Side-chain replacements in a minibinder against a Dioscorea Bet v I/major latex protein

The target was a Bet v I/Major latex protein domain-containing protein from Dioscorea.

Target sequence: MVVGGFSEELKSSVSPARLWKAAVSHVHIMLPKISPQFVASMEIVQGDGGVGTIKVITFTHAIKELSVLKIHVDEVDEEKFHYKYSVVEGGNPNYESSSYKYKFEPSEDGGCLCKVSGEYKTIGDYEPTEQEKVLGKEGFLNTFMAIDAYLQANPNECA

Starting binder sequence: MSEYEKLVFEFEEFAKSKLEEAKEKGDFEKLIDFYSLKFFIIFLYLQADNEEELKKFIKEFYS

A model of the two together, with the target as the first chain:
Amino acid sequence: MVVGGFSEELKSSVSPARLWKAAVSHVHIMLPKISPQFVASMEIVQGDGGVGTIKVITFTHAIKELSVLKIHVDEVDEEKFHYKYSVVEGGNPNYESSSYKYKFEPSEDGGCLCKVSGEYKTIGDYEPTEQEKVLGKEGFLNTFMAIDAYLQANPNECA
Amino acid sequence: MSEYEKLVFEFEEFAKSKLEEAKEKGDFEKLIDFYSLKFFIIFLYLQADNEEELKKFIKEFYS
């Protein structure tokens, strides 16, 4: 079993509350709106947004067939803006587990210091290539970056 | 690296190039579009190994 992950800090001009709303509490509404070319829908299929909630992304295209990403909410703290979820379907088949965290902290200019991280555990002694690790990390980071760019371009959204 | 994987990584490099261009121009619509594409590329990498279907997808996206 190989354990790995990443940690990044990103600075945004968007407030923690707006980022939380778009990336966490209303992500199921926002993501299909932000990324309509690739996200057909996102649905809460179990729970109400708290710990134990299951969310499912359905993509617009699949090379072989329609594909989904299913996640489980592991941790949520609306006061501190801490969020953790695990991928339960549609992730890397060579991983036993993978999870991602957001932590949003206010910055002095009214924006946000965004602490984002991910972890994985492989099945058996599988070792991801450097390219595979970069793709996984960037896939997660670029979701956040799309949301952030959308909020900058649409200042009245998630206000 | 398979030919499929090569195509996925070439497509990822294309998206990266377009993001850098959009950043320089401050083009938020392009930023949103290409950040969204880079999010989707990991699922292309994980989900498919059919080169013909991937080439069709890439060609449609460029048009």
């Amino acid at each position: 079993m190989v354990v790995g992950g990443f940690s990044e800090e990103l600075k945004s001009s968007v407030s923690p509350a707006r980022l939380w709303k778009a990336a966490v509490s209303h992500v199921h509404i926002m993501l299909p709106k932000i990324s309509p070319q690739f996200v057909a829908s996102m649905e809460i299929v179990q729970g109400d947004g708290g710990v134990g909630t299951i969310k499912v992304i359905t993509f617009t295209h699949a090379i072989k067939e329609l594909s989904v990403l299913k996640i489980h909410v592991d941790e949520v703290d609306e006061e501190k803006f801490h969020y953790k979820y695990s991928v339960v379907e549609g992730g890397n088949p060579n991983y036993e587990s993978s999870s991602y965290k957001y932590k949003f902290e206010p910055s002095e200019d009214g924006g946000c210091l965004c602490k984002v991280s991910g972890e994985y555990k492989t099945i058996g002694d599988y070792e991801p290539t450097e390219q595979e690790k970069v793709l996984g990390k960037e896939g997660f980071l670029n979701t956040f970056m799309a949301i952030d760019a959308y909020l900058q371009a649409n200042p009245n959204e998630c206000a | 690296m398979s030919e499929y994987e090569k195509l996925v990584f070439e497509f990822e490099e294309f998206a990266k190039s377009k993001l850098e261009e959009a950043k320089e121009k401050g083009d938020f619509e392009k930023l949103i579009d290409f950040y969204s594409l880079k999010f989707f590329i990991i699922f292309l990498y994980l989900q498919a190994d059919n080169e013909e279907e991937l080439k069709k997808f890439i060609k449609e996206f460029y048009s």

All structures and effects on binding were predicted by computer, and none was measured.

1. The effect of asparagine in place of the binder's Ser36, with tryptophan in place of Phe40, was predicted to be strongly detrimental to binding. In the parent, the starting design, both lay on the second helix. Ser36 hydrogen-bonded to target Ser35 and touched target Phe38, while Phe40 nestled among the target's Phe38, Phe59 and His61. The mutant could not be placed reliably, so crowding by the larger side chains was only a possible cause.

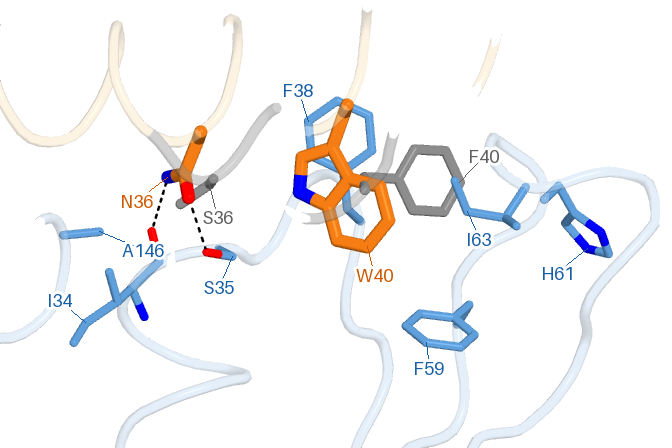
Asparagine in place of Ser36 and tryptophan in place of Phe40 near target Ser35, Phe38, Phe59 and His61, with old side chains gray, new ones orange and target residues blue. Dashes in these pictures mark polar contacts in a single prediction; the text counts only contacts that most of the models share.

2. Predicted binding, given aspartate in place of the binder's Tyr35 and phenylalanine in place of Leu44, dropped sharply. Tyr35 had covered Asn142, Met145, Ala146 and Ala149 on a target helix, and Leu44 had touched target Ile63. No dependable arrangement of the complex emerged. A short, charged side chain would be expected to suit that largely nonpolar helical surface poorly.

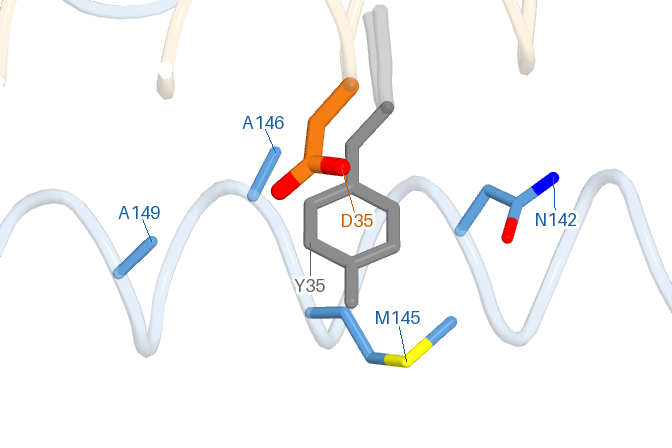
Aspartate in place of Tyr35, with target Asn142, Met145, Ala146 and Ala149.

3. In the mutant with leucine in place of the binder's Phe43 and arginine in place of Gln47, the modelled interaction was greatly weakened. Leu43 kept the ring's contact with target Phe59 but lost target Leu69. In the loop after the second helix, Arg47 exchanged a hydrogen bond to target Ser67 for bonds to the backbone of target Leu66, Val68 and Gly90. These apparently did not compensate for reduced nonpolar contact.

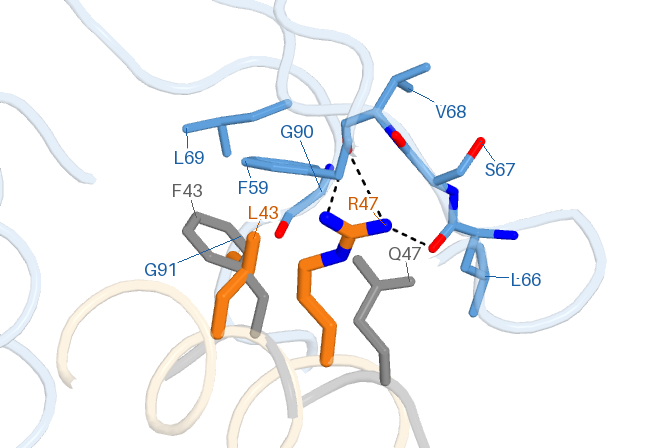
Arginine in place of Gln47 and leucine in place of Phe43, with target Phe59, Leu66, Ser67, Val68, Leu69 and Gly90.

4. The predicted effect of valine in place of the binder's Ile32 and phenylalanine in place of Asp33 was favorable. Val32 retained the contacts with target Ile34, Ala149 and Tyr150. Asp33 had only grazed target Gln37 and Phe38, whereas Phe33 rested against both, plausibly because a ring suits an aromatic neighbor better than a carboxylate does. The binder's Phe39 also gained contact with target Ser35, Val39 and Asn142. This mutant became the parent.

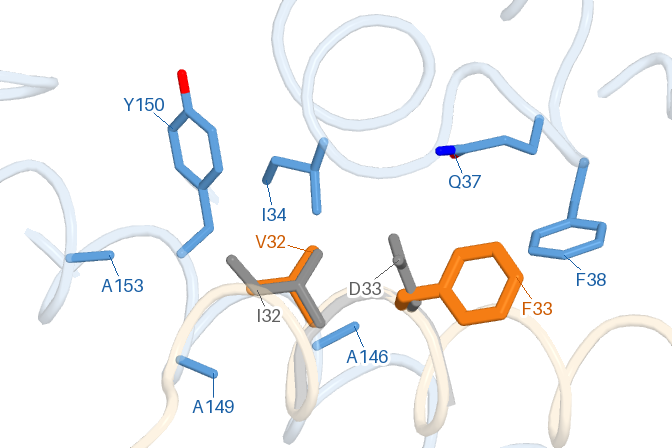
Valine in place of Ile32 and phenylalanine in place of Asp33, with target Ile34, Gln37, Phe38, Ala149 and Tyr150.

5. With asparagine in place of the binder's Leu37 and tryptophan in place of Asp49, computed binding fell steeply. Asn37 still met target Phe38, but offered it a polar amide. Asp49 had formed a backbone-mediated hydrogen bond with target Lys64, which Trp49 scarcely reached. The binder shifted on the target, and its Phe33 lost the contacts it had just acquired.

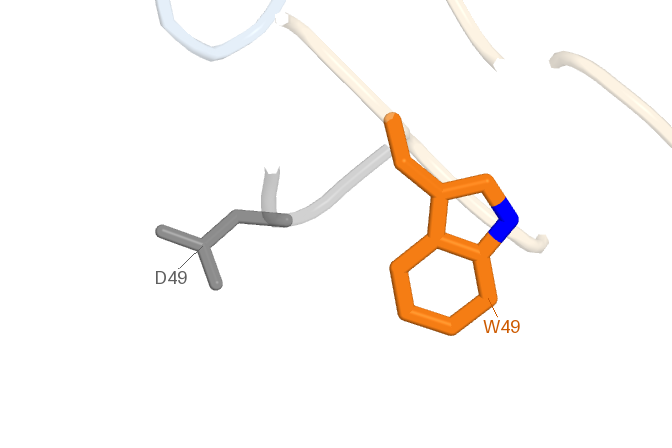
Tryptophan in place of Asp49, with the old binder laid onto the new pose and no target residue near enough to draw.

6. In the mutant carrying glutamine in place of the binder's Phe43 and lysine in place of Glu53, the interaction was predicted to be much weaker. Phe43 had spanned target Phe59, Ser67, Val68 and Leu69, but Gln43 reached only Phe59. On the third helix, Lys53 touched target Glu65 instead of Ile63. As in mutant 3, removing the ring probably left a nonpolar site underfilled.

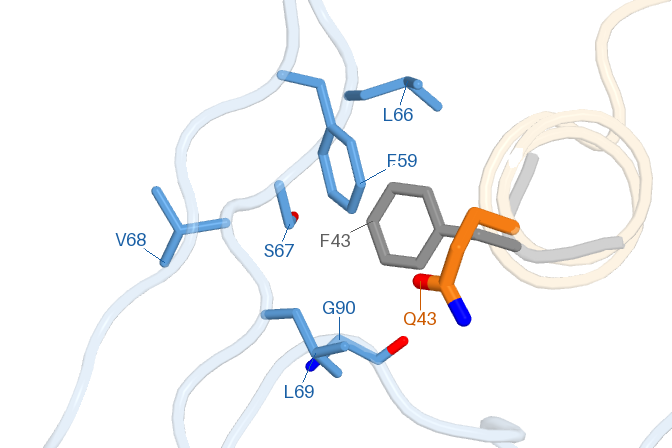
Glutamine in place of Phe43, with target Phe59, Ser67, Val68 and Leu69.

7. The effect of aspartate in place of the binder's Glu10 and isoleucine in place of Val32 was computed to be about neutral. Neither acid at position 10, on the first helix, made lasting contact with the target, and Ile32 touched the same residues as Val32. Since restoring isoleucine changed little, Phe33 was the likelier source of the gain in mutant 4. The parent was retained.

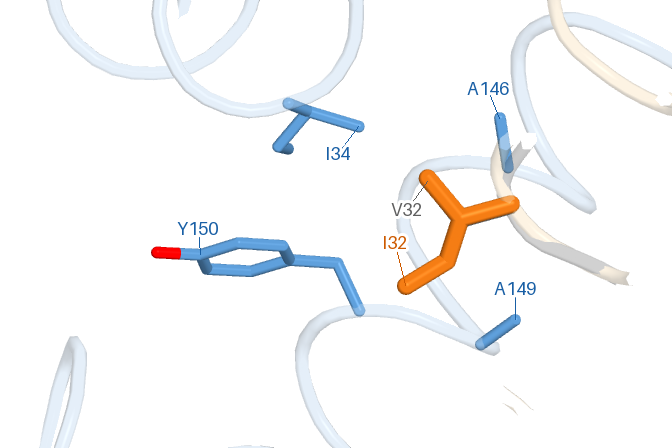
Isoleucine in place of Val32, with target Ile34, Ala149 and Tyr150.

8. Modelled binding, given tyrosine in place of the binder's Phe43 and tryptophan in place of Leu46, dropped markedly. Tyr43 kept target Phe59 and Leu69 but lost Ser67 and Val68. Trp46, at the end of the second helix, left target Leu135 for the target loop of Gly91, Asn92 and Pro93. The added hydroxyl and the bulky indole may each have fitted poorly.

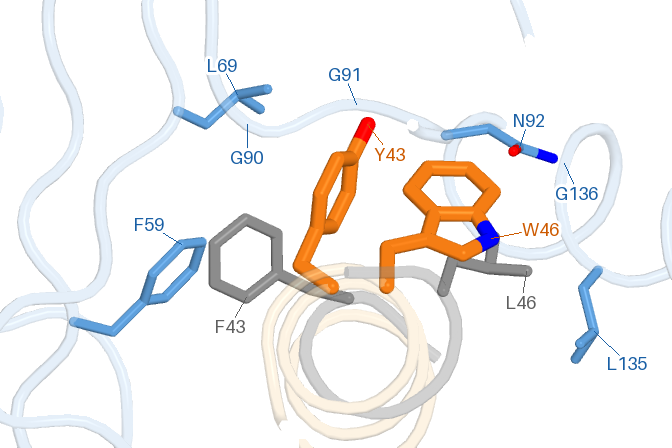
Tyrosine in place of Phe43 and tryptophan in place of Leu46, with target Phe59, Leu69, Gly91, Asn92 and Leu135.

9. In the mutant with tyrosine in place of both Phe40 and Phe43 of the binder, the predicted interaction was weakened. Tyr40 kept target Phe38 and Phe59, and added contact with target His61 and a hydrogen bond to its backbone. Tyr43, however, lost target Val68 and Leu69. The decline was milder than in mutant 8, suggesting that Trp46 had been costly there or that Tyr40 helped here.

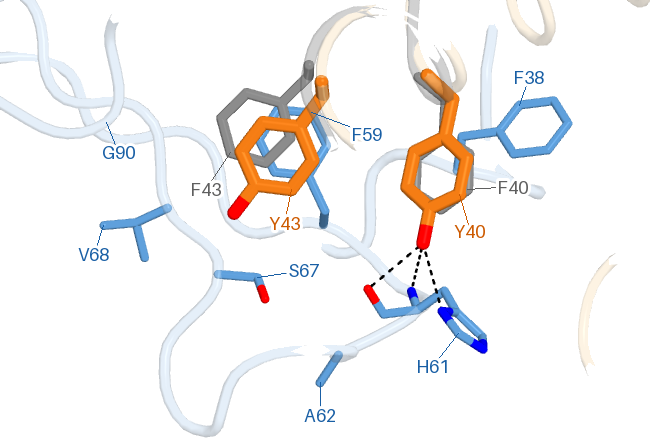
Tyrosine in place of Phe43 and Phe40, with target Phe38, Phe59, His61, Ser67 and Val68.

10. The modelled effect of glutamate in place of the binder's Tyr35 and aspartate in place of Glu53 was severely detrimental. Glu35 hydrogen-bonded to target Asn142 and still touched target Met145 and Ala146, while Asp53 stayed against target Ile63. Laying a charge on nonpolar surface probably cost more than the hydrogen bond returned.

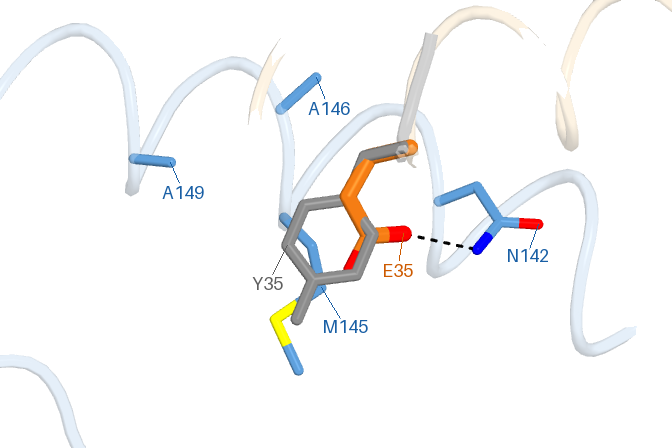
Glutamate in place of Tyr35, with target Asn142, Met145, Ala146 and Ala149.

11. Given glutamine in place of the binder's Leu37 and tyrosine in place of Phe40, binding was predicted to fall substantially. Tyr40 again bonded to the backbone of target His61, and Gln37 remained against target Phe38. The binder's Phe39 lost target Ser35, Val39 and Asn142. Together with mutant 5, this suggested that target Phe38 preferred a hydrocarbon neighbor to an amide, although neither mutant tested that alone.

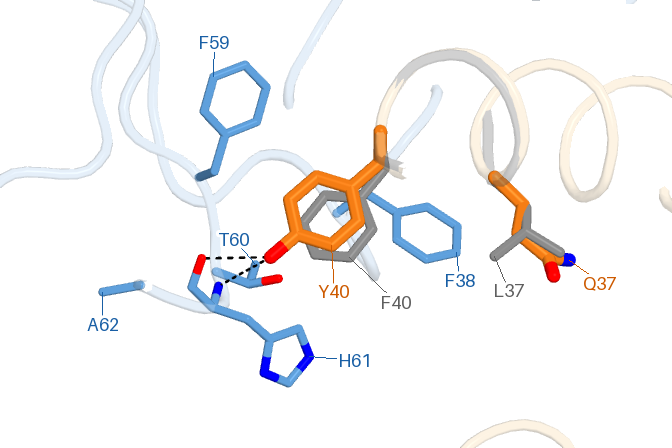
Tyrosine in place of Phe40 and glutamine in place of Leu37, with target Phe38, Phe59 and His61.

12. In the mutant bearing methionine in place of the binder's Leu19 and phenylalanine in place of Ile42, the computed interaction was weakened. Leu19 had merely brushed target Asn142, and Met19 made no stable contact. Like isoleucine, Phe42 lay against Leu135 and Gly139 on a target helix, but it exchanged target Glu138 for Gly136. The neighboring Phe43 lost target Val68 and Leu69, perhaps displaced by the added bulk.

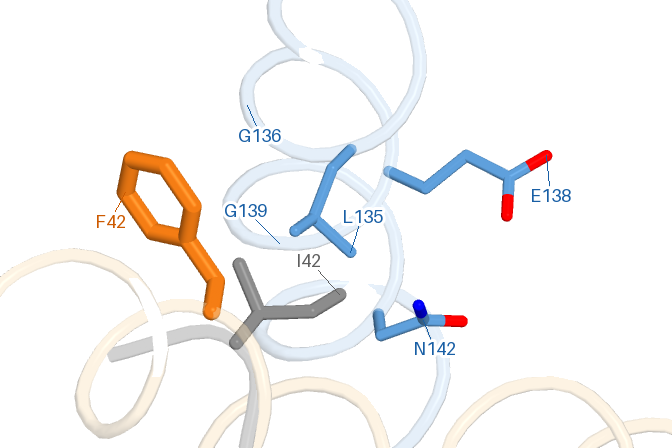
Phenylalanine in place of Ile42, with target Leu135, Gly136, Glu138 and Gly139.

13. The effect of leucine in place of the binder's Tyr35 and alanine in place of Asp49 on predicted binding was strongly unfavorable. Leu35 touched target Asn142, Met145 and Ala146, just as tyrosine had. Ala49 met target Ile63 but lacked the hydrogen bond to target Lys64. That loss, or the absence of a broad ring at position 35, might have been responsible, but the contacts did not distinguish them.

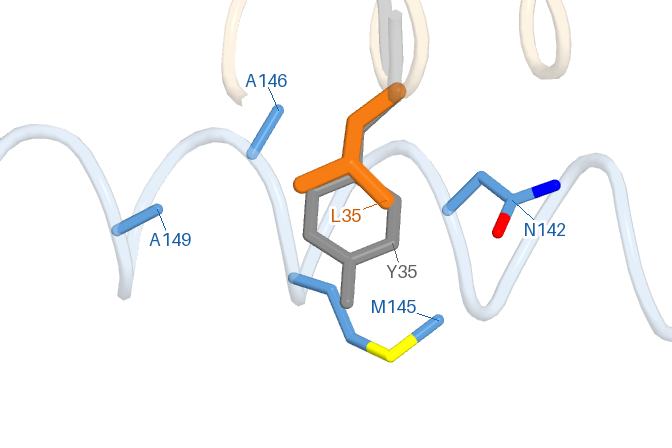
Leucine in place of Tyr35, with target Asn142, Met145, Ala146 and Ala149.

14. Predicted binding rose with methionine in place of the binder's Phe28 and serine in place of Ile42. Met28, early in the second helix, preserved the contacts with target Ala149, Gln152 and Ala153. Ser42 stayed against target Leu135 and hydrogen-bonded to its backbone, while the binder's Phe39 gained contact with target Leu31. A small side chain facing the target helix may have allowed closer seating, but neither replacement could be credited alone. Both were carried into the new parent.

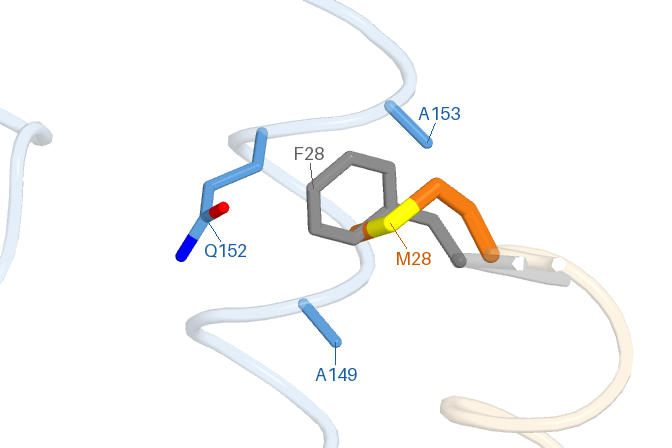
Methionine in place of Phe28, with target Ala149, Gln152 and Ala153.

15. In the mutant with glutamine in place of the binder's Tyr35 and methionine in place of Leu46, the modelled interaction was much weakened. Gln35 hydrogen-bonded to the backbone of target Ala146 but lost target Ala149. Met46 left target Glu132 and Leu135 for Asn92, and the salt bridge between binder Lys38 and target Glu138 disappeared. These losses along the target helix probably outweighed the new bond.

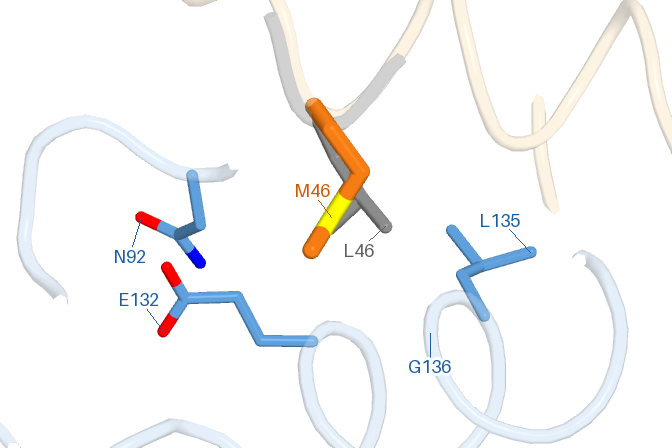
Methionine in place of Leu46, with target Asn92, Glu132, Leu135 and Gly136.

16. The computed effect of asparagine in place of the binder's Phe40 and aspartate in place of Glu53 was highly detrimental. Asn40 kept target Phe38 but no longer reached target Phe59 or His61, whereas Asp53 still touched target Ile63. Loss of aromatic packing was the likelier cause, although Asp53 had also been present in mutant 10.

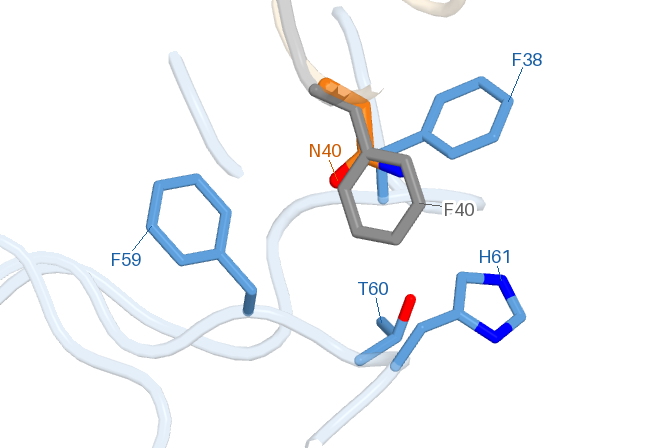
Asparagine in place of Phe40, with target Phe38, Phe59, Thr60 and His61.

17. Modelled binding, given threonine in place of the binder's Val32 and phenylalanine in place of Gln47, dropped sharply. Thr32 hydrogen-bonded to the backbone of target Tyr150 but lost target Ala149. Phe47 still touched target Gly90, yet lacked the hydrogen bonds that glutamine had made to the backbone of target Val68 and Gly90. Each side chain seemed to bring the wrong polarity to its site.

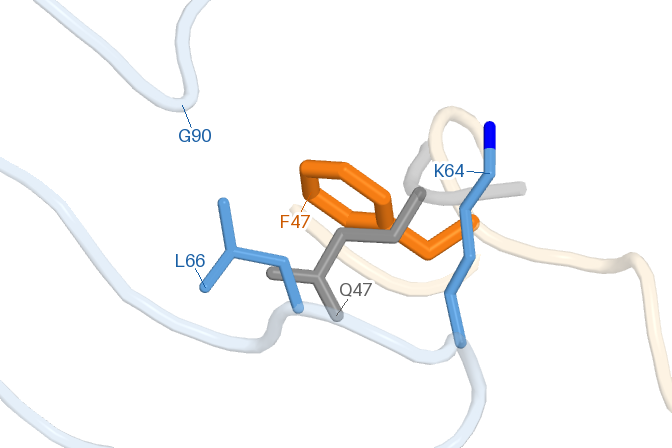
Phenylalanine in place of Gln47, with the old binder laid onto the new pose, beside target Lys64, Leu66 and Gly90.

The best design was mutant 14, which carried Met28, Val32, Phe33 and Ser42. Its interface was modelled with confidence, and it was predicted to bind far better than the starting design.

Final binder sequence: MSEYEKLVFEFEEFAKSKLEEAKEKGDMEKLVFFYSLKFFISFLYLQADNEEELKKFIKEFYS

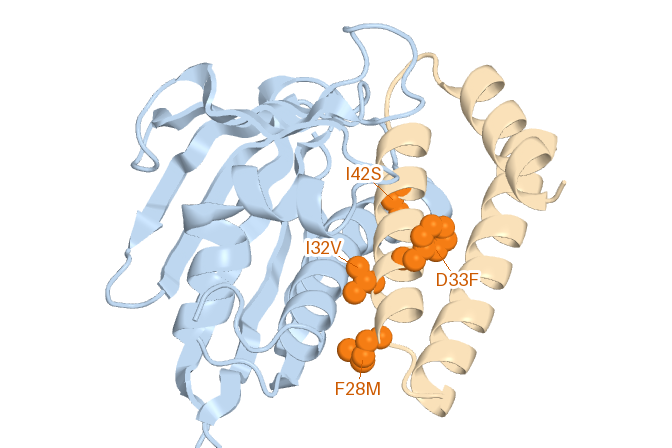
The final complex, with the target pale blue, the binder pale orange and the side chains that differ from the start as orange spheres.

Because replacements came in pairs, the preferences of single positions remained inferences. The predictions favored a largely nonpolar face on the binder's second helix. Phe33, Leu37 and Phe40 surrounded target Phe38, helped by Phe57 from the third helix, while Phe43 covered target Phe59 and Leu69. Along the target's helical surface, the favored binder residues were methionine at 28, valine or isoleucine at 32, tyrosine at 35 and leucine at 46. The binder's Phe39 made extensive contacts but was never varied.

Polar residues were favored at particular sites: binder Ser36 beside target Ser35, a small Ser42 against the backbone of target Leu135, and Gln47 against the backbone of target Val68 and Gly90. The binder's Lys38, also unvaried, paired with target Glu138. The predictions argued against removing the rings at binder positions 35, 40 and 43, placing polar groups at 32 and 37, adding bulk at 36, 42 and 46, or replacing Asp49. A new hydrogen bond did not appear to repay the loss of well-fitted nonpolar contact.